# Substitutions in a nanobody against a phage integrase domain

The target is a phage integrase N-terminal SAM-like domain-containing protein from Moorellaceae, possibly just one domain of it.

Target sequence: MTGIERNLVIQFEKIAKHVRENSFQSRKRYRWIFIQFLKFVAITYRLQNIKNLAEKHVIAYVTKLIDENKAQSTILSHLSVIRFYFTKIGLPEIAPNQEIFTMSKTLTKK

Starting nanobody (both chains are numbered sequentially): QVQLQESGGGLVQAGGSLRLSCTTSGLKHPLAILSWFRQAPGEEREFVGAIILLLRSTDYADSVKGRFTISRDNAKNTFYLQMNSLKTEDTAVYYCAAIELNALSKRLKYQYWGQGTQVTVSS

Structure prediction before any mutation:
């Protein structure tokens, strides 16, 4: 793990250690997924401050998952985790919208 | 400025086939969703189907499942609606509509609409 990746992960871990929602196994899975997202952003954008996460980083990460042919369930799981932790780190306004997870109902509306 | 342009509409006999095209231009971000809607005279606009690029999946209204297929030409920013086994009740103006990927943090609604192309199915 590079220094830039470690720096961003440490910033996240300081916040995440106070998150007590969900079961222990769910929190372990959620943290692992969000760390994958952070590692990607750290390398791709050389991001050094977690508060500088932006919508473009989420778009780039989702695009990477699509390009890697990840399953639909995998993409939705990663978006769910990103939404969850963006709220916890104080960035709720750029979190993926909840409507993504009920998209079939949304698509039929004009 | 983003533009969606439908083409390929026309007159076709019942039981026939027709392929509509939707060409996209001016997008600032990759598309998340491209959908087809239709509207017959005196009726409300209804959903036909969608290609959900975000999830690499498609979804169709029950009335067209098995008869209509949405596809994409990766090289040309063009999406297709292949309509087979056409029925007189398929007669309508067909519209394409799109949502860009950057809309994921906002309320999902179609940001862009084409002007429509007429499909007429005769008996």
């Amino acid at each position: 793990m590079t220094g830039i990746e470690r720096n961003l992960v440490i910033q996240f871990e300081k916040i995440a250690k106070h998150v007590r929602e969900n079961s222990f196994q769910s929190r372990k899975r959620y943290r692992w997924i969000f760390i994958q997202f952070l590692k990607f952003v750290a390398i791709t954008y050389r991001l050094q401050n977690i508060k500088n996460l932006a919508e473009k980083h989420v778009i780039a990460y989702v695009t990477k998952l699509i390009d890697e042919n990840k399953a639909q369930s995998t993409i939705l799981s990663h978006l769910s985790v990103i939404r969850f932790y963006f709220t916890k780190i104080g960035l709720p306004e750029i979190a993926p919208n909840q409507e993504i997870f009920t998209m079939s109902k949304t698509l039929t509306k004009k | 400025q983003v533009q969606l342009q439908e083409s390929g509409g026309g007159l076709v006999q019942a039981g026939g086939s027709l392929r509509l095209s939707c060409t996209t231009s001016g997008l600032k971000h990759p598309l998340a969703i491209l959908s087809w809607f239709r509207q017959a005279p005196g009726e409300e606009r209804e959903f036909v189907g969608a290609i959900i690029l975000l999830l690499r999946s498609t979804d169709y209204a029950d009335s067209v499942k098995g008869r209509f297929t949405i596809s994409r030409d990766n090289a040309k920013n063009t999406f297709y609606l292949q309509m087979n086994s056409l029925k007189t009740e398929d007669t309508a103006v067909y519209y394409c509509a799109a949502i860009e990927l950057n809309a994921l943090s906002k309320r999902l609604k179609y940001q862009y609409w084409g002007q429509g192309t007429q499909v007429t199915v005769s008996s």

All structures and changes in binding described here are predictions rather than measurements.

## Leu54→Ile + Ser105→Thr

The first baseline is the starting nanobody. Its CDR2 residue Leu54 lightly brushes target Val62, Ile66, Ile75, Ile100 and Met103, while Ser105 in CDR3 hydrogen-bonds to target Glu55 and rests against Ile94.

In the prediction, this candidate looks like a step backward, and it is dropped. No reliable complex emerges, so contacts cannot explain why.

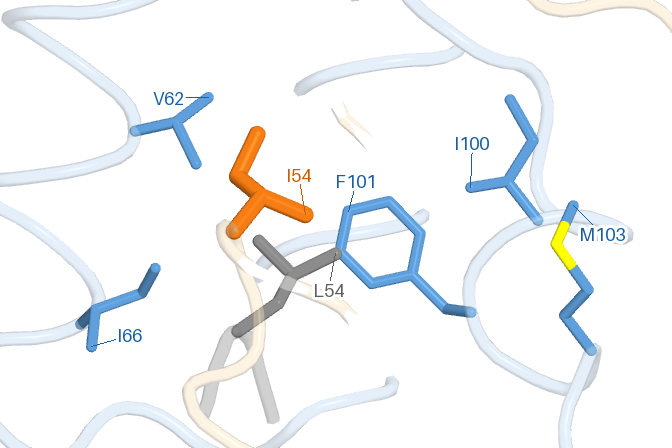
Leu54→Ile near target Val62, Ile66, Ile100, Phe101 and Met103, with the old side chain gray, the new one orange and target residues blue. In every panel, a dashed line is a polar contact in that particular model; the description keeps to bonds found in a majority of the models.

## Ile52→Asn + Ala103→Ser

Ile52 in CDR2 lies against target Leu107. Ala103 in CDR3 has no lasting partner.

These substitutions boost predicted binding, and both enter the baseline. Asn52 meets target Met103, and Ser103 hydrogen-bonds to target Glu55. The binder's Leu104 also gains contact with target Val58, Ile59 and Pro96. Better seating of CDR3 may account for the gain, though neither substitution can be credited alone.

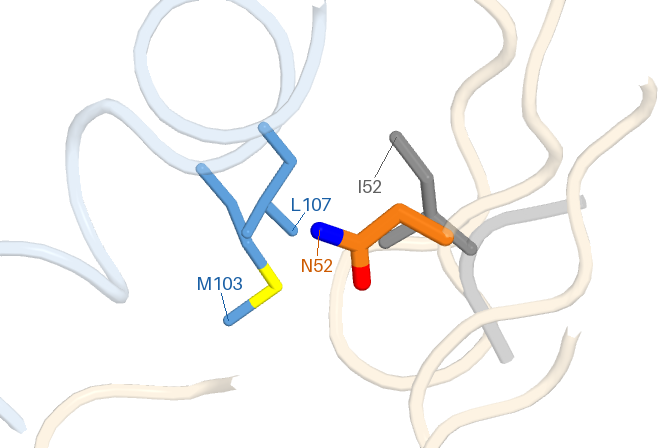
Ile52→Asn with target Met103 and Leu107.

## Leu55→Asn + Ser105→Thr + Arg107→Lys + Leu108→Pro

Leu55 in CDR2 touches target Gln72 and Leu76. In CDR3, Ser105 contacts target Glu55, Ile94 and Asn97, Arg107 forms a salt bridge with target Glu99, and the backbone of Leu108 hydrogen-bonds to that same glutamate.

Should all four be made, recognition of the target is expected to improve, so this becomes the baseline. Asn55 stays beside target Gln72 and hydrogen-bonds to the Phe101 backbone. Thr105 keeps only target Ile94, Lys107 touches target Glu99 without the salt bridge, and Pro108 nestles against target Glu99, Ile100 and Leu107. The binder's Ser103 loses its hydrogen bond. Added packing, perhaps with a loop stiffened by proline, seems to outweigh the lost polar contacts.

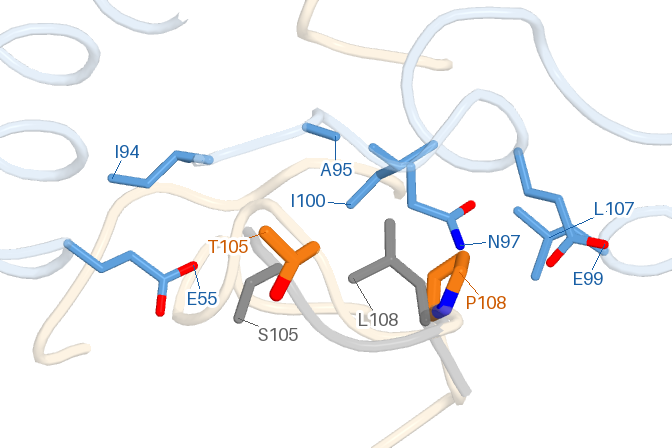
Ser105→Thr and Leu108→Pro with target Glu55, Ile94, Asn97, Glu99, Ile100 and Leu107.

## Leu101→Tyr + Ser103→Glu

In CDR3, Leu101 grazes target Ile59, Val62, Ile66 and Ile100, and Ser103 grazes target Glu55 and Ile59.

This candidate is predicted to bind far less strongly than the baseline and is discarded. Tyr101 does settle against target Val62 and Ile100, so added contact is no guarantee of improvement. Glu103 remains near target Glu55, where repulsion between carboxylates is a possible cost.

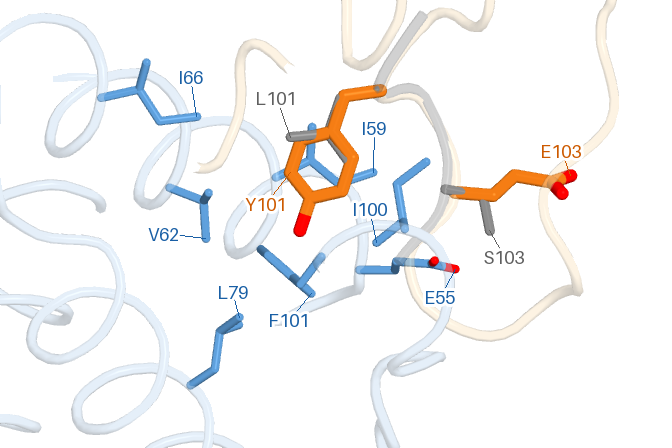
Leu101→Tyr and Ser103→Glu with target Glu55, Ile59, Val62, Ile66 and Ile100.

## Ser57→His

Ser57 in CDR2 makes only glancing contact with target Met103.

The computed verdict is a roughly equivalent binder, and serine stays. Histidine is just as loosely engaged with that methionine, suggesting that this peripheral position has room for a ring but gains little from it.

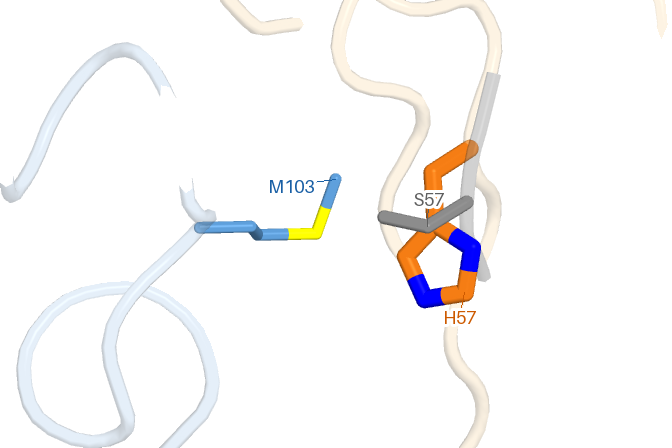
Ser57→His beside target Met103.

## Leu54→Arg + Thr105→Tyr

The binder's Leu54 now sits against target Ile66, Ile100 and Phe101, and its Thr105 against target Ile94.

With these substitutions, the modelled hold on the target loosens sharply, and the baseline stands. No dependable binding arrangement is found. Arginine would bring charge into a hydrophobic patch, and tyrosine may be too large for the space beside target Ile94. Either could be responsible.

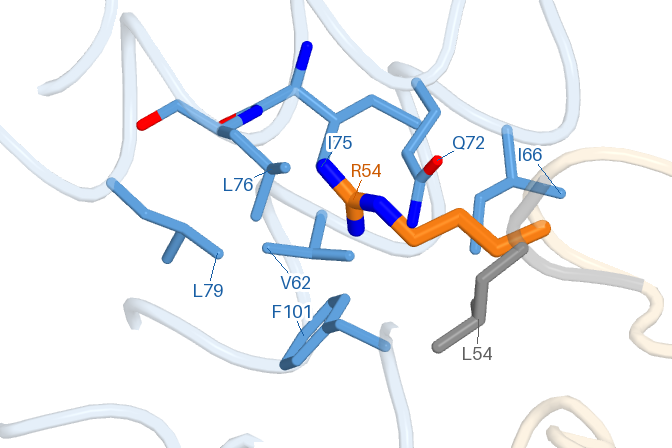
Leu54→Arg overlaid on the earlier design's pose, near target Val62, Ile66, Ile75 and Phe101.

## Ser57→Phe + Leu101→Gly

The binder's Ser57 skims target Met103, while its Leu101 lies loosely along target Ile59, Val62, Ile66 and Ile100.

This pair looks like a large predicted setback and is rejected. The position of the binder becomes uncertain. Since position 57 tolerates histidine, glycine is the likelier suspect: it removes a hydrophobic side chain and makes CDR3 more flexible. Phenylalanine is not tested alone, however.

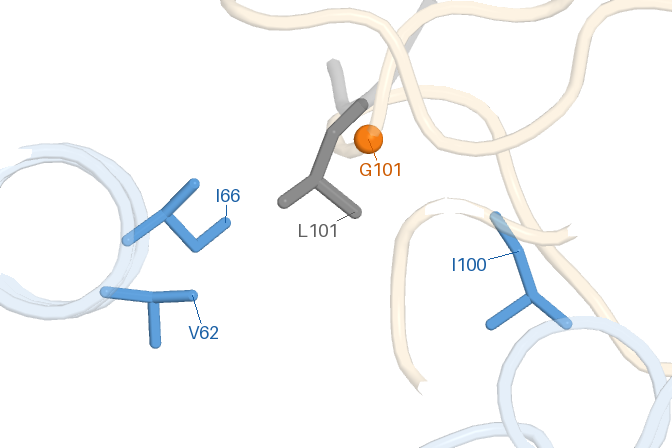
Leu101→Gly overlaid on the earlier design's pose, near target Val62, Ile66 and Ile100.

## Lys107→Arg + Pro108→Glu

Both CDR3 residues touch target Glu99, and Pro108 also meets target Ile100 and Leu107.

The effect is to reduce predicted binding severely, with no trustworthy complex, so neither is kept. Earlier baselines accommodate Arg107, which points toward Glu108. It would replace a rigid, nonpolar ring with a negative charge next to target Glu99.

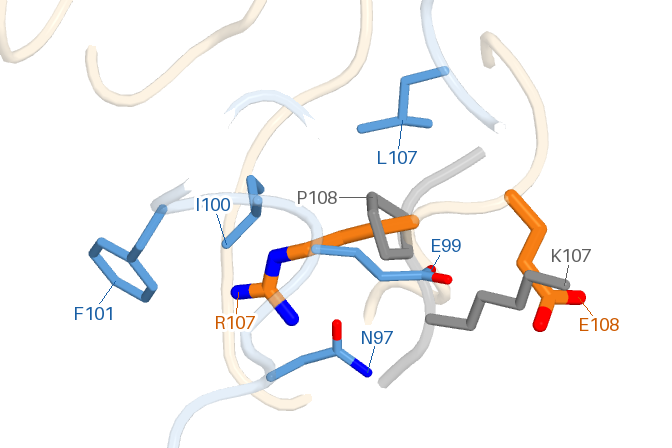
Lys107→Arg and Pro108→Glu overlaid on the earlier design's pose, near target Glu99, Ile100 and Leu107.

## Ile51→Trp + Ser103→Asn

Ile51 in CDR2 is in faint contact with target Met103, as is Ser103 in CDR3 with target Glu55 and Ile59.

If both are made, recognition is expected to continue essentially unaltered, and the baseline is retained. Trp51 has no steady partner, Asn103 remains marginal, and gains elsewhere come with losses. Neither side chain appears to contribute much to the interface.

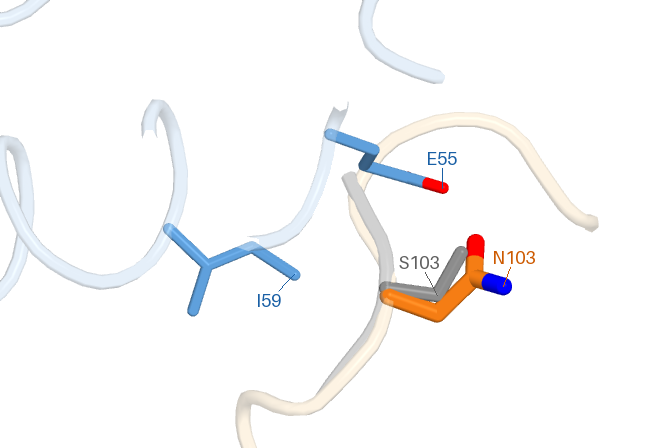
Ser103→Asn beside target Glu55 and Ile59.

## Leu54→Ile

The binder's Leu54 occupies the patch formed by target Ile66, Ile100 and Phe101.

This candidate appears to bind more strongly in the prediction and becomes the baseline. Ile54 has the same partners, so the contacts alone do not explain the gain; its branching near the backbone may fit the patch better. The baseline now contains both Ile54 and Thr105, the pair that fares worse in the starting nanobody. The value of a substitution evidently depends on the surrounding sequence.

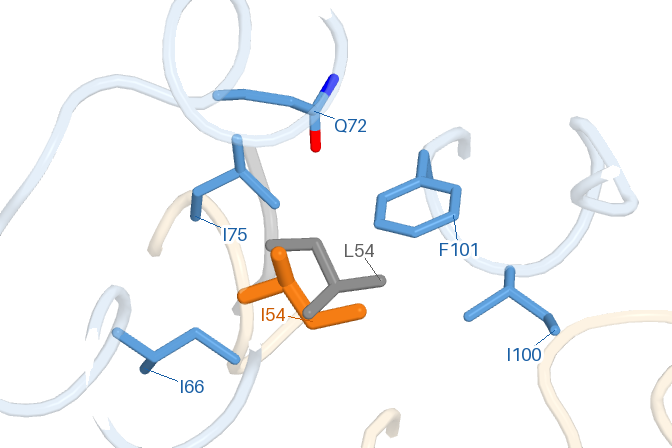
Leu54→Ile with target Ile66, Ile100 and Phe101.

## Asn55→Phe + Lys106→Arg

Asn55 in CDR2 hydrogen-bonds to target Gln72 and the Phe101 backbone. Lys106 in CDR3 only brushes target Asn97 and Ile100.

The predicted verdict is a badly impaired binder, which is set aside. Phe55 contacts target Gln72, Ile75 and Phe101 but cannot make the side-chain hydrogen bonds, and Arg106 stays peripheral. The binder's Ile54 loses target Ile100, and its Leu104 loses target Ile94. The bulky ring may disturb the fit, although its effect is not isolated.

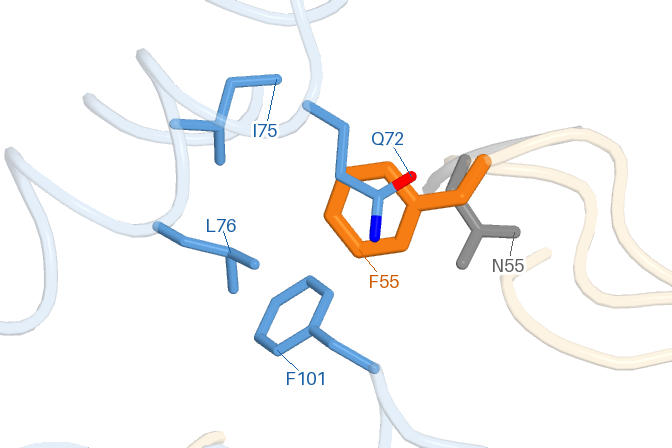
Asn55→Phe with target Gln72, Ile75, Leu76 and Phe101.

## Asp59→Gly

Asp59 in CDR2 just reaches target Met103 and Thr108.

With glycine here, the computed hold on the target is about the same, and aspartate stays. Gly59 makes no steady contact, suggesting that the light touch of the carboxylate is worth little in this baseline.

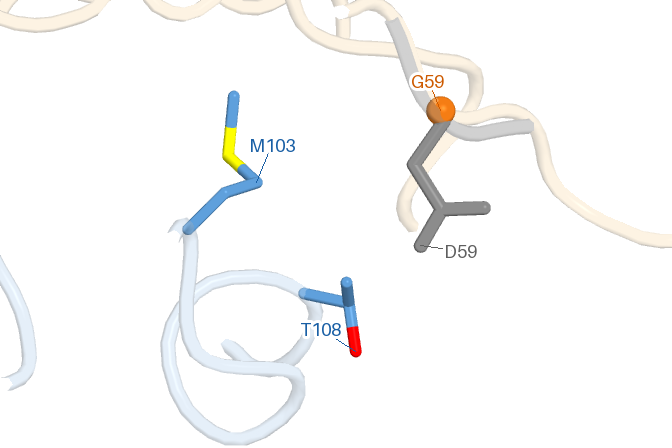
Asp59→Gly near target Met103 and Thr108.

## Ile33→Gly + Ala50→Leu + Asp59→Asn + Pro108→Arg

Ile33 in CDR1 grazes target Glu99, Thr102 and Leu107. In CDR2, Ala50 rests against target Met103, and Asp59 lies near target Met103 and Thr108. Pro108 in CDR3 contacts target Glu99, Ile100 and Leu107.

The modelled candidate looks like a major step backward and is not adopted. Gly33 loses touch with the target, Leu50 keeps its methionine partner, and Asn59 remains marginal. Arg108 retains target Ile100 and Leu107 but forms no salt bridge with Glu99. Introducing glycine and removing proline may both loosen the loops, though blame cannot be assigned.

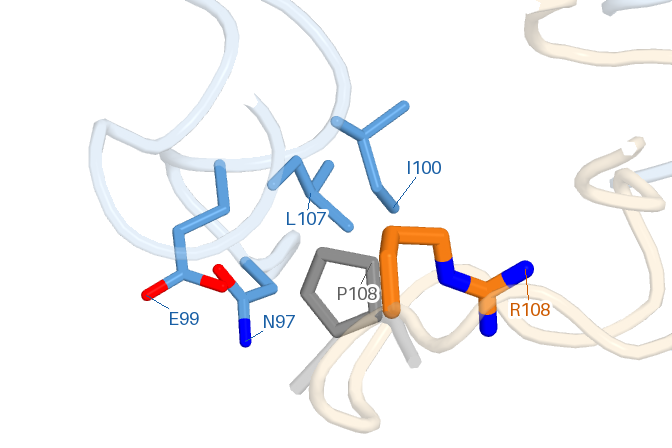
Pro108→Arg with target Asn97, Glu99, Ile100 and Leu107.

## Pro30→Thr + Ile33→Leu

In CDR1, Pro30 lies against target Thr63, while Ile33 has slight contact with target Glu99, Thr102 and Leu107.

Together, the substitutions raise predicted binding and are carried forward. Thr30 keeps target Thr63, and Leu33 only skims target Leu107. The binder's Asp59 gains target Lys105, while its Ala50 and Asn52 lose target Met103. These shifts give no clear explanation, though a change in CDR1 shape is possible.

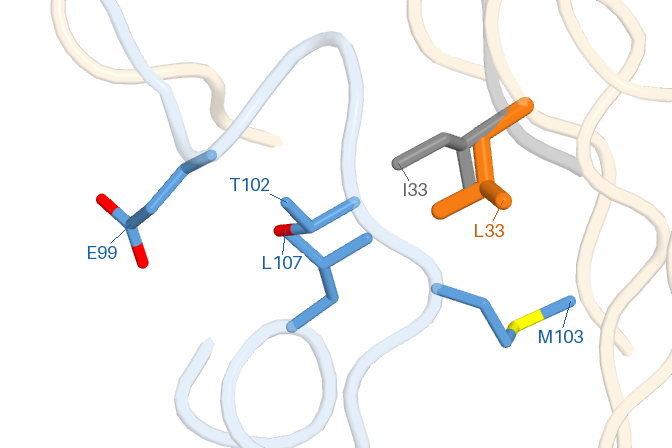
Ile33→Leu near target Glu99, Thr102, Met103 and Leu107.

## Asn102→Tyr + Leu104→Tyr

In CDR3, Asn102 brushes target Ile59. Leu104 fits against target Val58, Ile59 and Ile94, while its backbone hydrogen-bonds to target Glu55 and the Asn97 backbone.

Should both become tyrosine, recognition is expected to deteriorate greatly, so the baseline stands. No credible complex is obtained. A large ring at position 104 could overfill the leucine's site and displace the backbone bonds, though Tyr102 may also contribute.

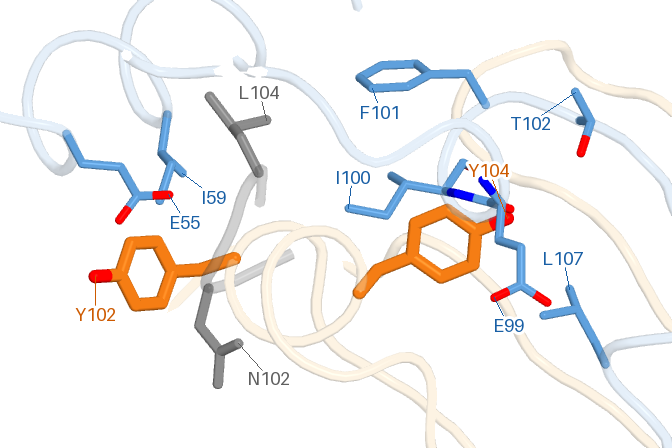
Asn102→Tyr and Leu104→Tyr overlaid on the earlier design's pose, near target Glu55, Ile59, Glu99 and Ile100.

## Arg56→Thr + Leu104→Ser + Lys106→Trp + Tyr110→Arg

Arg56 in CDR2 contacts target Asn69. In CDR3, Leu104 sits against target Val58, Ile59 and Ile94, Lys106 grazes target Asn97 and Ile100, and Tyr110 lies against target Leu107 and Lys110.

This candidate is predicted to bind much less strongly and is rejected. Its placement is unreliable, so the reasons are conjectural. Ser104 would leave a hydrophobic site unfilled, and Arg110 would bring positive charge near target Lys110.

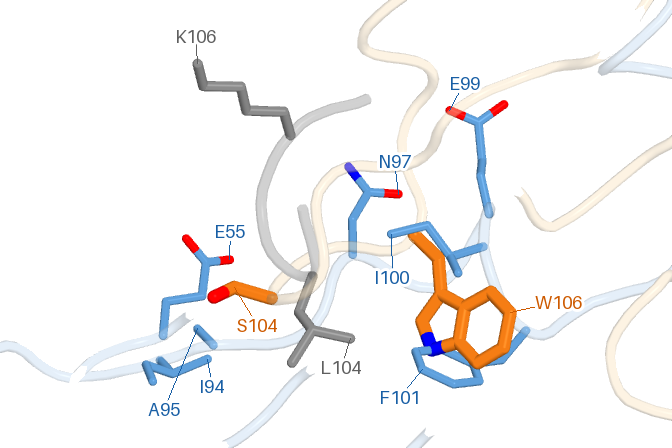
Leu104→Ser and Lys106→Trp overlaid on the earlier design's pose, near target Glu55, Ile94, Asn97 and Ile100.

## The resulting design

The best design carries Pro30→Thr + Ile33→Leu + Ile52→Asn + Leu54→Ile + Leu55→Asn + Ala103→Ser + Ser105→Thr + Arg107→Lys + Leu108→Pro. It is predicted to bind far better than the starting nanobody, with a confidently modelled interface.

Final sequence: QVQLQESGGGLVQAGGSLRLSCTTSGLKHTLALLSWFRQAPGEEREFVGAINLINRSTDYADSVKGRFTISRDNAKNTFYLQMNSLKTEDTAVYYCAAIELNSLTKKPKYQYWGQGTQVTVSS

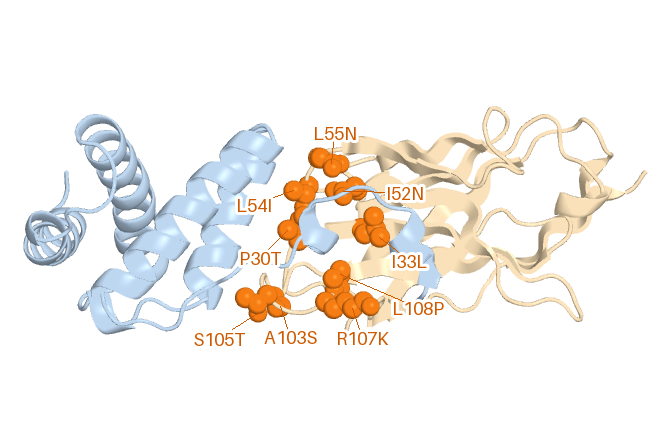
The final complex, with the target pale blue, the binder pale orange and side chains that differ from the start as orange spheres.

## What this target wants from a binder

The predictions favor moderately sized nonpolar side chains at three binder positions: Ile54 against target Ile66, Ile100 and Phe101; Leu104 against target Val58, Ile59 and Ile94; and Pro108 against target Glu99, Ile100 and Leu107. The backbone at position 104 also hydrogen-bonds to target Glu55 and Asn97.

Around these, the favored design places a small polar Asn55 at target Gln72, compact threonines at positions 30 and 105 against target Thr63 and Ile94, and aromatic Phe47 and Tyr110 against target Thr108 and Leu107, respectively. Binder positions 51, 57, 59 and 103 tolerate some variation.

The predictions disfavor candidates with charge at binder positions 54 or 108, glutamate at 103, aromatic rings at 55, 101, 104 or 105, serine at 104, or glycine at 33 or 101. These warnings all come from combined substitutions, so each is an inference. Overall, the models favor close-fitting hydrophobic contacts over added bulk or charge.